Mutating a minibinder against a VOC family protein

The target is a VOC family protein from Streptosporangiales.

Target sequence: MAILGWAHVTLTVTDHDRSVGWYEQVLGFEPTATQHRPSWVRTLCMHRDGSAILVLQQHLPGAVERFDERRPGLDHLALGVATRTELEEWQERLAELEEWQERLAELGVDYSPIADAGRGGLALSFRDPDGIALELFHRPQNAYEGD

Starting binder sequence: GLSKAERIAALRREWKKRNAELLGRYERQAAEEGDEGSTAAIEPAHRLYQEYMRKVQAVREEQ

Here is the predicted structure of the unmutated complex.
Amino acid sequence: MAILGWAHVTLTVTDHDRSVGWYEQVLGFEPTATQHRPSWVRTLCMHRDGSAILVLQQHLPGAVERFDERRPGLDHLALGVATRTELEEWQERLAELEEWQERLAELGVDYSPIADAGRGGLALSFRDPDGIALELFHRPQNAYEGD
Amino acid sequence: GLSKAERIAALRREWKKRNAELLGRYERQAAEEGDEGSTAAIEPAHRLYQEYMRKVQAVREEQ
């Protein structure tokens, strides 16, 4: 009996429309279906490269608090990136979005520069609008090079 | 024939139609079974999206 991996992840968000827009614009998760119920609204978000599903759900009445990784539950969510070059391209995009946030009061992101994640892994860490800790992660296939 | 852009737009329209039909079927089934939180549609919807994206990529790669 085997587990095939993560089928999807559902994130609780405080403002459904804001988060749907943010994940689409920042990470390329296209909203494909929205379900409304008296006690929640959720949207199925498909990554444009076909690789992943995120589900974004707002409970009604919902949480008003910001994400805090110190509470038992989720510490962070990491999405894999195939190459260091692609990870650097993502960093450039996040830097552009941060600049827009500062200048235009528009969509943006708080992020940290690419960092060593151990055993040759590289991580680009950032936050969604609720402070949910996100990571783009790359591990070179040849870990002997130590990057 | 149609341009690549026109063909991709047509693929997207067909995908939207099929996606709405698929979700409608699962919504009706969930309502009949009283399962308001059903996640049964998620995997089928993802496969349908992947099929659509493969077709788009094939058009983009044509000479």

Every effect described here rests on how a model judges the interface it predicts, so structures and outcomes alike are computed, not measured.

1. What does M53R do in the binder's second helix, where the methionine only grazes target R48? It is predicted to improve binding over the starting design. The arginine hydrogen bonds to the backbone of target R48, probably helping because it offers this loop a donor that methionine lacks. This design becomes the reference, the best so far and the basis for the next mutation.

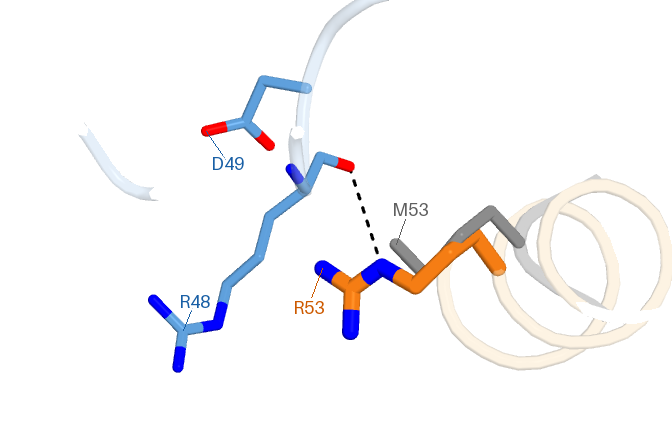
M53R beside target R48 and D49, with the old side chain gray, the new one orange and target residues blue. In every panel, a dashed line is a polar contact in that particular model; the discussion ignores those that don't recur across predictions.

2. Binder H46, in the second helix, rests against target M46, S51 and I53 and hydrogen bonds to the S51 backbone, so how does H46N fare? Predicted binding is reduced, and the histidine stays. Asparagine still meets target M46 and I53 but loses both interactions with S51. Although it can form hydrogen bonds, it may be too short to make this one.

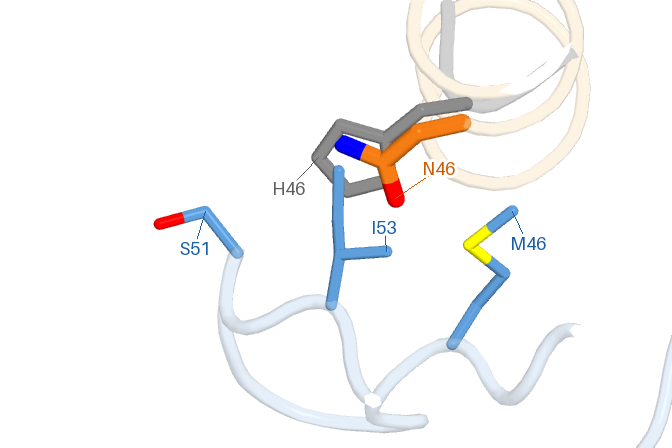
H46N with target M46, S51 and I53.

3. What if H46S puts serine in place of that histidine, against target M46, S51 and I53? The design ranks far worse than the reference and is dropped. The model cannot place the binder with confidence, so there are no new contacts to interpret. Serine is plausibly too small to cover the hydrophobic side chains while also reaching the target backbone.

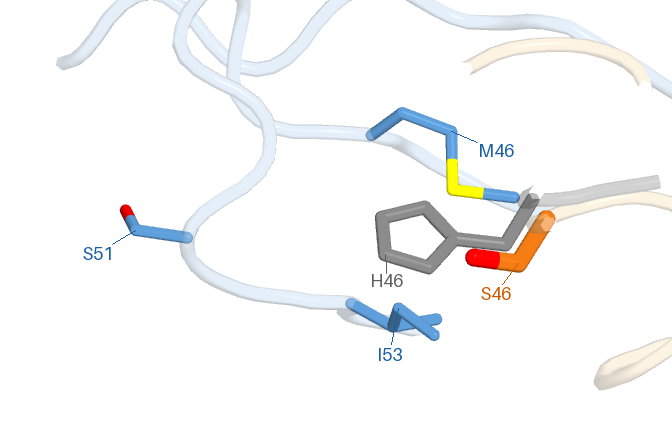
H46S alongside target M46, S51 and I53.

4. How does L23F affect the binder's first helix, where leucine leans on target A33? Predicted binding is essentially unchanged, and the reference keeps leucine. Phenylalanine holds on to target A33 and also reaches L44. There seems to be room for a ring here, but the extra contact brings no clear benefit.

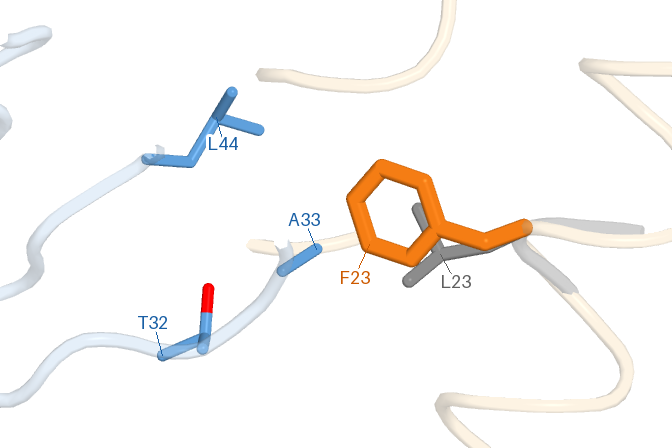
L23F near target T32, A33 and L44.

5. What comes of H46R, which swaps the ring lying on target M46, S51 and I53 for a long, charged side chain? It is predicted to impair binding severely and is discarded. Arginine touches target M46 and I53 but, like asparagine, loses S51 and its backbone hydrogen bond. With both shorter and longer replacements ranking worse, the site appears to favor histidine's particular shape.

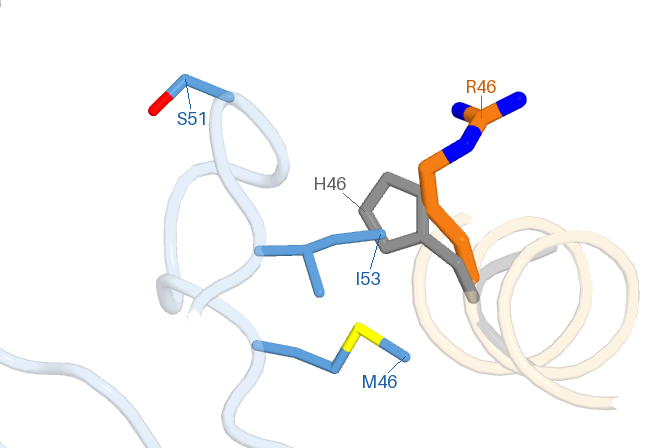
H46R facing target M46, S51 and I53.

6. In the loop between the binder's helices, S38 hydrogen bonds through its backbone to target R42, so what does S38D change? It is predicted to diminish binding, and serine is retained. Aspartate keeps that bond but forms no salt bridge with the arginine, while binder E36 loses its backbone hydrogen bond to target R37. The mutation may shift the loop enough to disturb a neighbor.

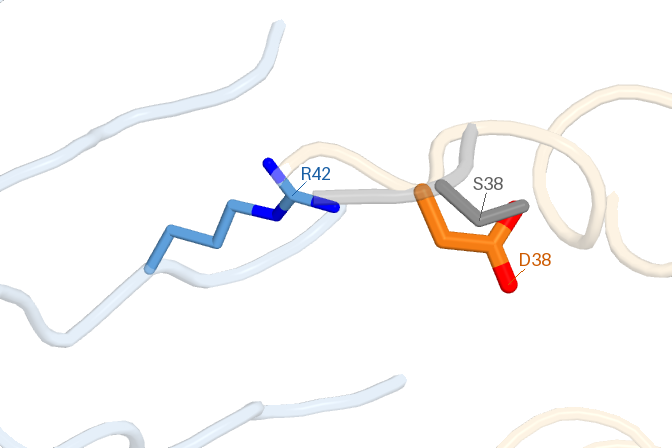
S38D next to target R42.

7. What happens with I42S, at a second-helix position that nestles against target H8, L44 and I53? Predicted binding is sharply reduced, so the reference stands. No reliable bound arrangement emerges for this variant. A small polar side chain would probably leave this largely hydrophobic patch uncovered, giving up the burial that isoleucine provides.

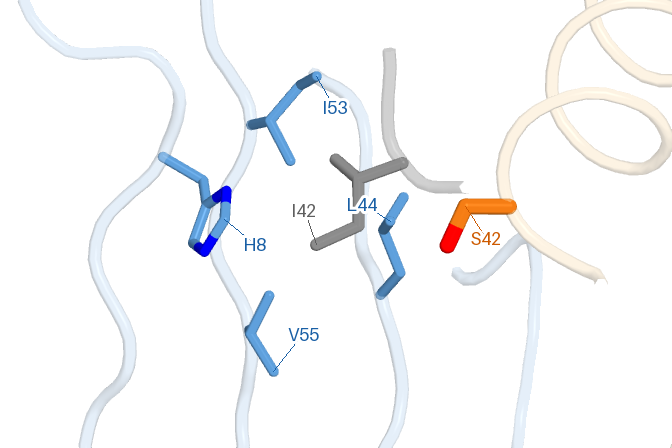
I42S among target H8, L44, I53 and V55.

8. Binder A41, in the second helix, makes no consistent contact with the target, so does A41M matter? It is predicted to boost binding and joins M53R in the reference. Methionine reaches target L44, on a strand that binder I42 also touches. Its long, flexible side chain likely extends the hydrophobic contact across a gap that alanine cannot span.

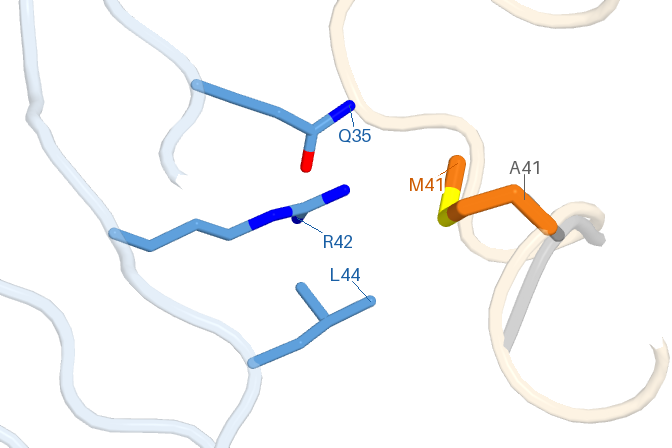
A41M with target Q35, R42 and L44.

9. What does E27G/A45V do, given that binder E27 in the first helix forms a salt bridge with target R37 and binder A45 in the second just brushes target M46? The pair ranks worse and is not adopted. Valine now sits against target M46, while glycine makes no lasting contact. Losing the salt bridge and loosening the helix may outweigh the added packing, although this round does not separate the mutations.

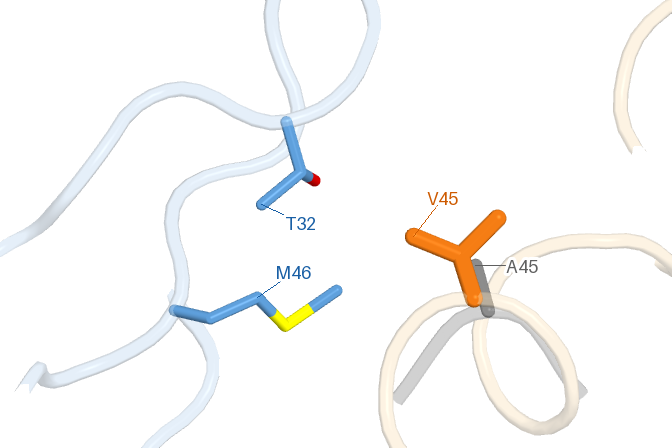
A45V, one mutation of the pair, near target T32 and M46.

10. How does the binder respond to M41R, which replaces the methionine lying on target L44? The mutation is predicted to diminish binding greatly, and methionine stays. The binder's placement becomes uncertain, so any explanation is tentative. Arginine has ample reach, but its charged tip is probably a poor partner for leucine, suggesting that this position needs hydrophobic character as well as length.

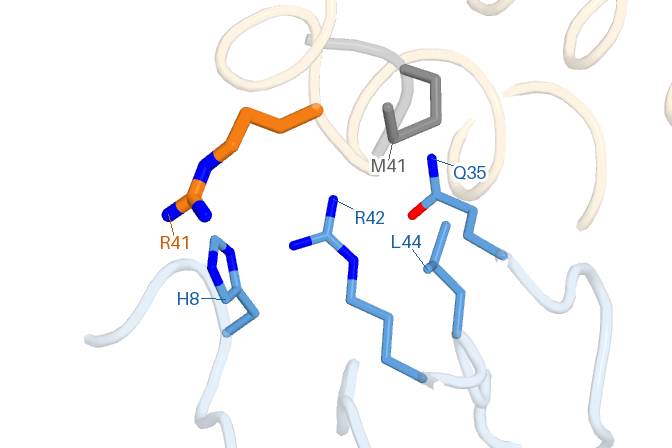
M41R laid onto the reference's pose, with target H8, Q35, R42 and L44.

11. What follows from I42H/A45F, when binder I42 contacts target H8, L44 and I53 and binder A45 scarcely reaches target M46? The design ranks far worse and is set aside. Histidine retains only target L44, and phenylalanine meets target A33 and L44. Binder W15 gains contact with target E30, but binder M41 leaves target L44, and the hydrogen bonds from binder E36 to target R37 and binder H46 to target S51 disappear. The two rings may reseat the binder, though neither can be blamed alone.

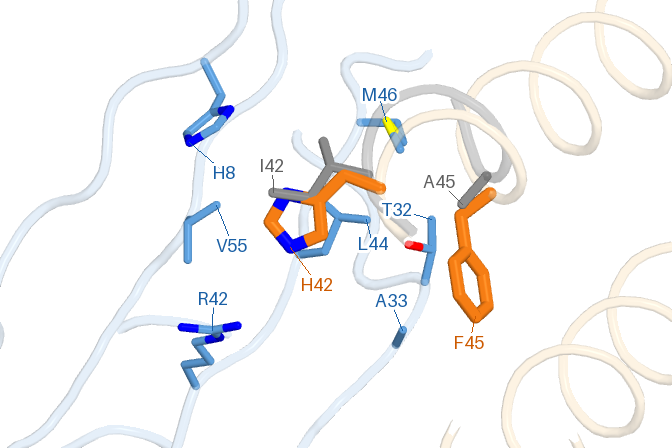
I42H/A45F amid target residues including H8, A33, L44 and M46.

12. With M41 now in the binder, what is the effect of H46R on the position that touches target M46, S51 and I53 and bonds to the S51 backbone? Predicted binding is again greatly reduced, and the reference is kept. As in round 5, arginine loses target S51 while touching the other two. Binder M41 also moves from target L44 to Q35, and binder R53 loses a salt bridge that it makes with target D49 in the reference. A poor fit here seems to spread along the helix.

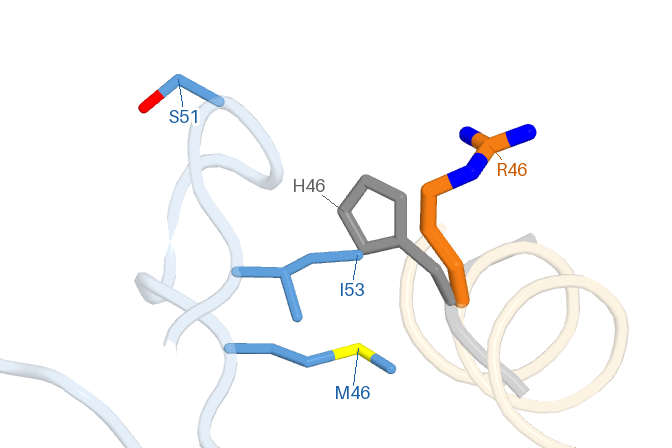
H46R in the M41-containing binder, with target M46, S51 and I53.

13. What about E27P/R53M, where binder E27 pairs with target R37, and binder R53 lies along target R48, bonds to its backbone and pairs with target D49? Together they are predicted to impair binding heavily, and neither is kept. The model finds no trustworthy arrangement for the complex. Proline may distort the first helix, and neither new side chain can form a salt bridge, but each mutation's share of the loss is unknown.

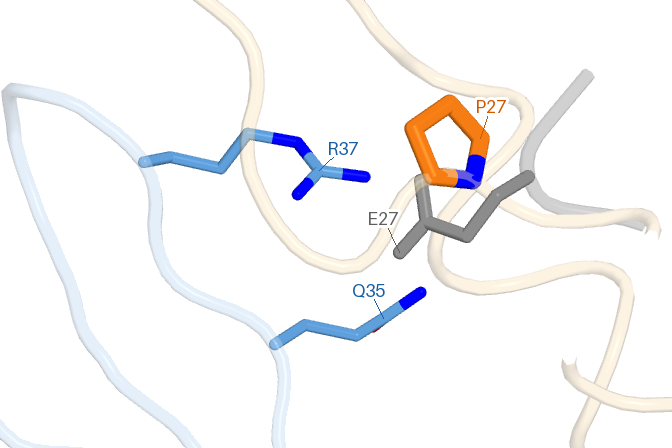
E27P, one mutation of the pair, beside target Q35 and R37.

14. Does E36D make a difference in the binder's loop, where glutamate touches target R37 and hydrogen bonds to it through its own backbone? Predicted binding stays about the same, so glutamate remains. Aspartate preserves both interactions and adds a salt bridge with target R37. The new charge pair may gain little over the interactions with water that it replaces.

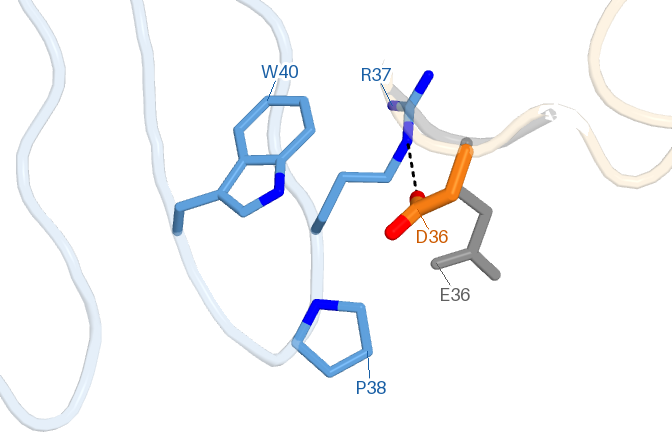
E36D with target R37, P38 and W40.

15. How does R53E play out, reversing the charge of a residue that contacts target R48, bonds to its backbone and forms a salt bridge with target D49? It ranks worse, and arginine is carried on. Glutamate still touches target R48 but makes neither polar interaction, and binder Q50 loses its hydrogen bond to the backbone of target G50. Together with round 1, this suggests that the target loop prefers a positively charged hydrogen bond donor.

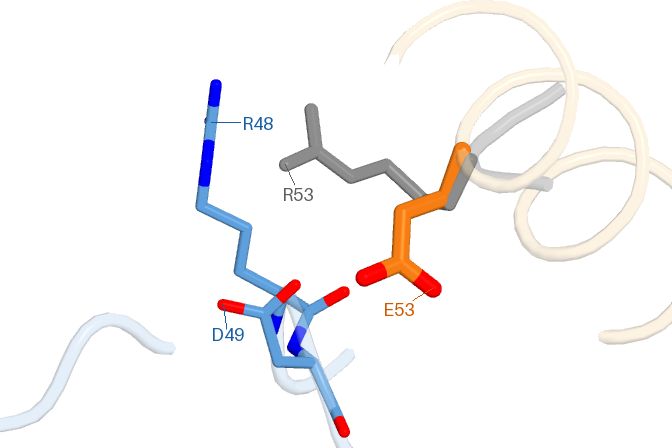
R53E next to target R48 and D49.

16. What results from N19T/E36W, when binder N19 in the first helix hydrogen bonds to the backbone of target T32 and binder E36 holds target R37 by packing and a backbone bond? Predicted binding is much reduced, leaving the reference as it was. Threonine only skims target T32 and A33, whereas tryptophan keeps both interactions with target R37. Binder M41 gains target Q35, but binder G37, H46 and Q50 lose hydrogen bonds to target R42, S51 and G50, respectively. Either the missing asparagine bond or the bulkier loop could be shifting the interface.

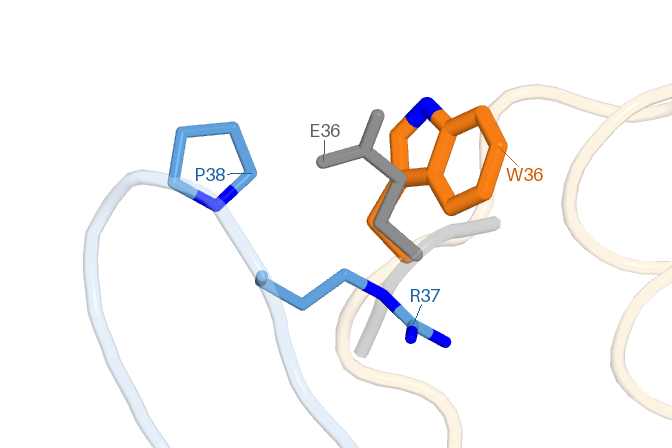
E36W, one mutation of the pair, near target R37 and P38.

17. Where does L23V/A45V lead, with binder L23 resting on target A33 and binder A45 hardly touching target M46? The pair is predicted to improve binding, and both mutations enter the reference. Binder V23 keeps target A33, binder V45 settles against target M46, and binder M41 adds contact with target Q35. Snugger hydrophobic packing is a likely reason. Neither valine is tested alone, however, and A45V also belongs to the pair that ranks worse in round 9.

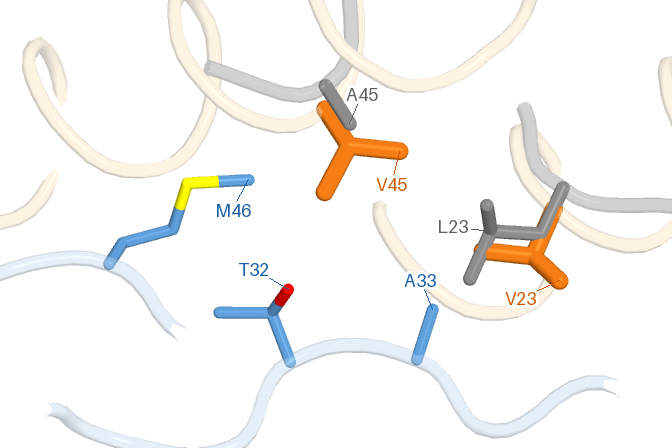
L23V/A45V with target T32, A33 and M46.

18. What does E27Y do to a binder position that now hydrogen bonds to target Q35 and forms a salt bridge with target R37? It is predicted to impair binding strongly and is not taken up. Tyrosine finds no stable contact with the target. Its neutral ring probably cannot stand in for a carboxylate that both accepts a hydrogen bond and complements the arginine's charge.

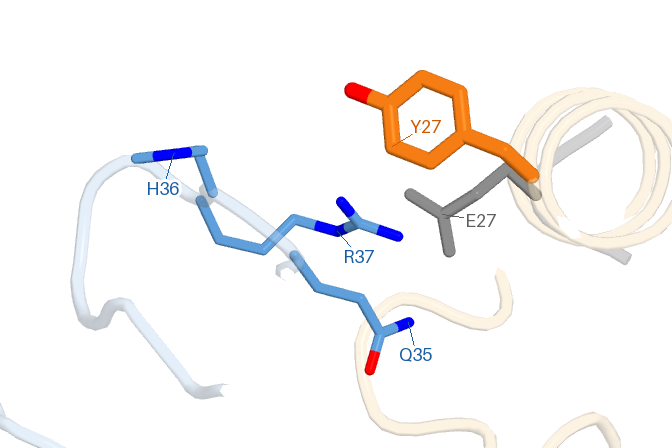
E27Y beside target Q35, H36 and R37.

The best design overall comes from round 17. It carries L23V/A41M/A45V/M53R, ranks far better than the starting binder and has a confidently predicted interface.

Final binder sequence: GLSKAERIAALRREWKKRNAELVGRYERQAAEEGDEGSTAMIEPVHRLYQEYRRKVQAVREEQ

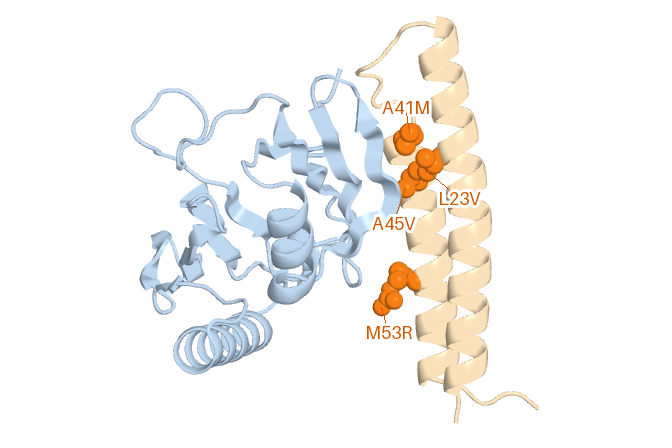
The final complex, with the target pale blue, the binder pale orange and the side chains changed by L23V/A41M/A45V/M53R as orange spheres.

For this target, the predictions favor a binder that lays hydrophobic side chains across the strands bearing target L44, M46 and I53. Binder I42 covers target H8, L44 and I53, and a long nonpolar residue at binder position 41 extends that patch. Valines at binder positions 23 and 45, facing target A33 and M46, are favored as a pair. At binder position 46, histidine ranks above every replacement tried, apparently because it combines packing with a hydrogen bond to the backbone of target S51.

Around that center, the predictions favor matched polar partners: glutamate at binder position 27 for target Q35 and R37, and arginine at binder position 53 for the loop around target R48. Binder N19 and Q50 bond to the target backbone, while the backbone of binder residues 36 to 38 holds target R37 and R42. Binder R12, W15 and Y49 cover the area around target E30 and T32, though no round tests them.

The changes to avoid, going by the predictions, are serine at binder position 42, arginine at 41, aspartate at 38, a reversed charge at 53, and the loss of binder H46 or E27. An added contact is not enough to justify a mutation, since L23F and E36D each make one and leave predicted binding about where it was.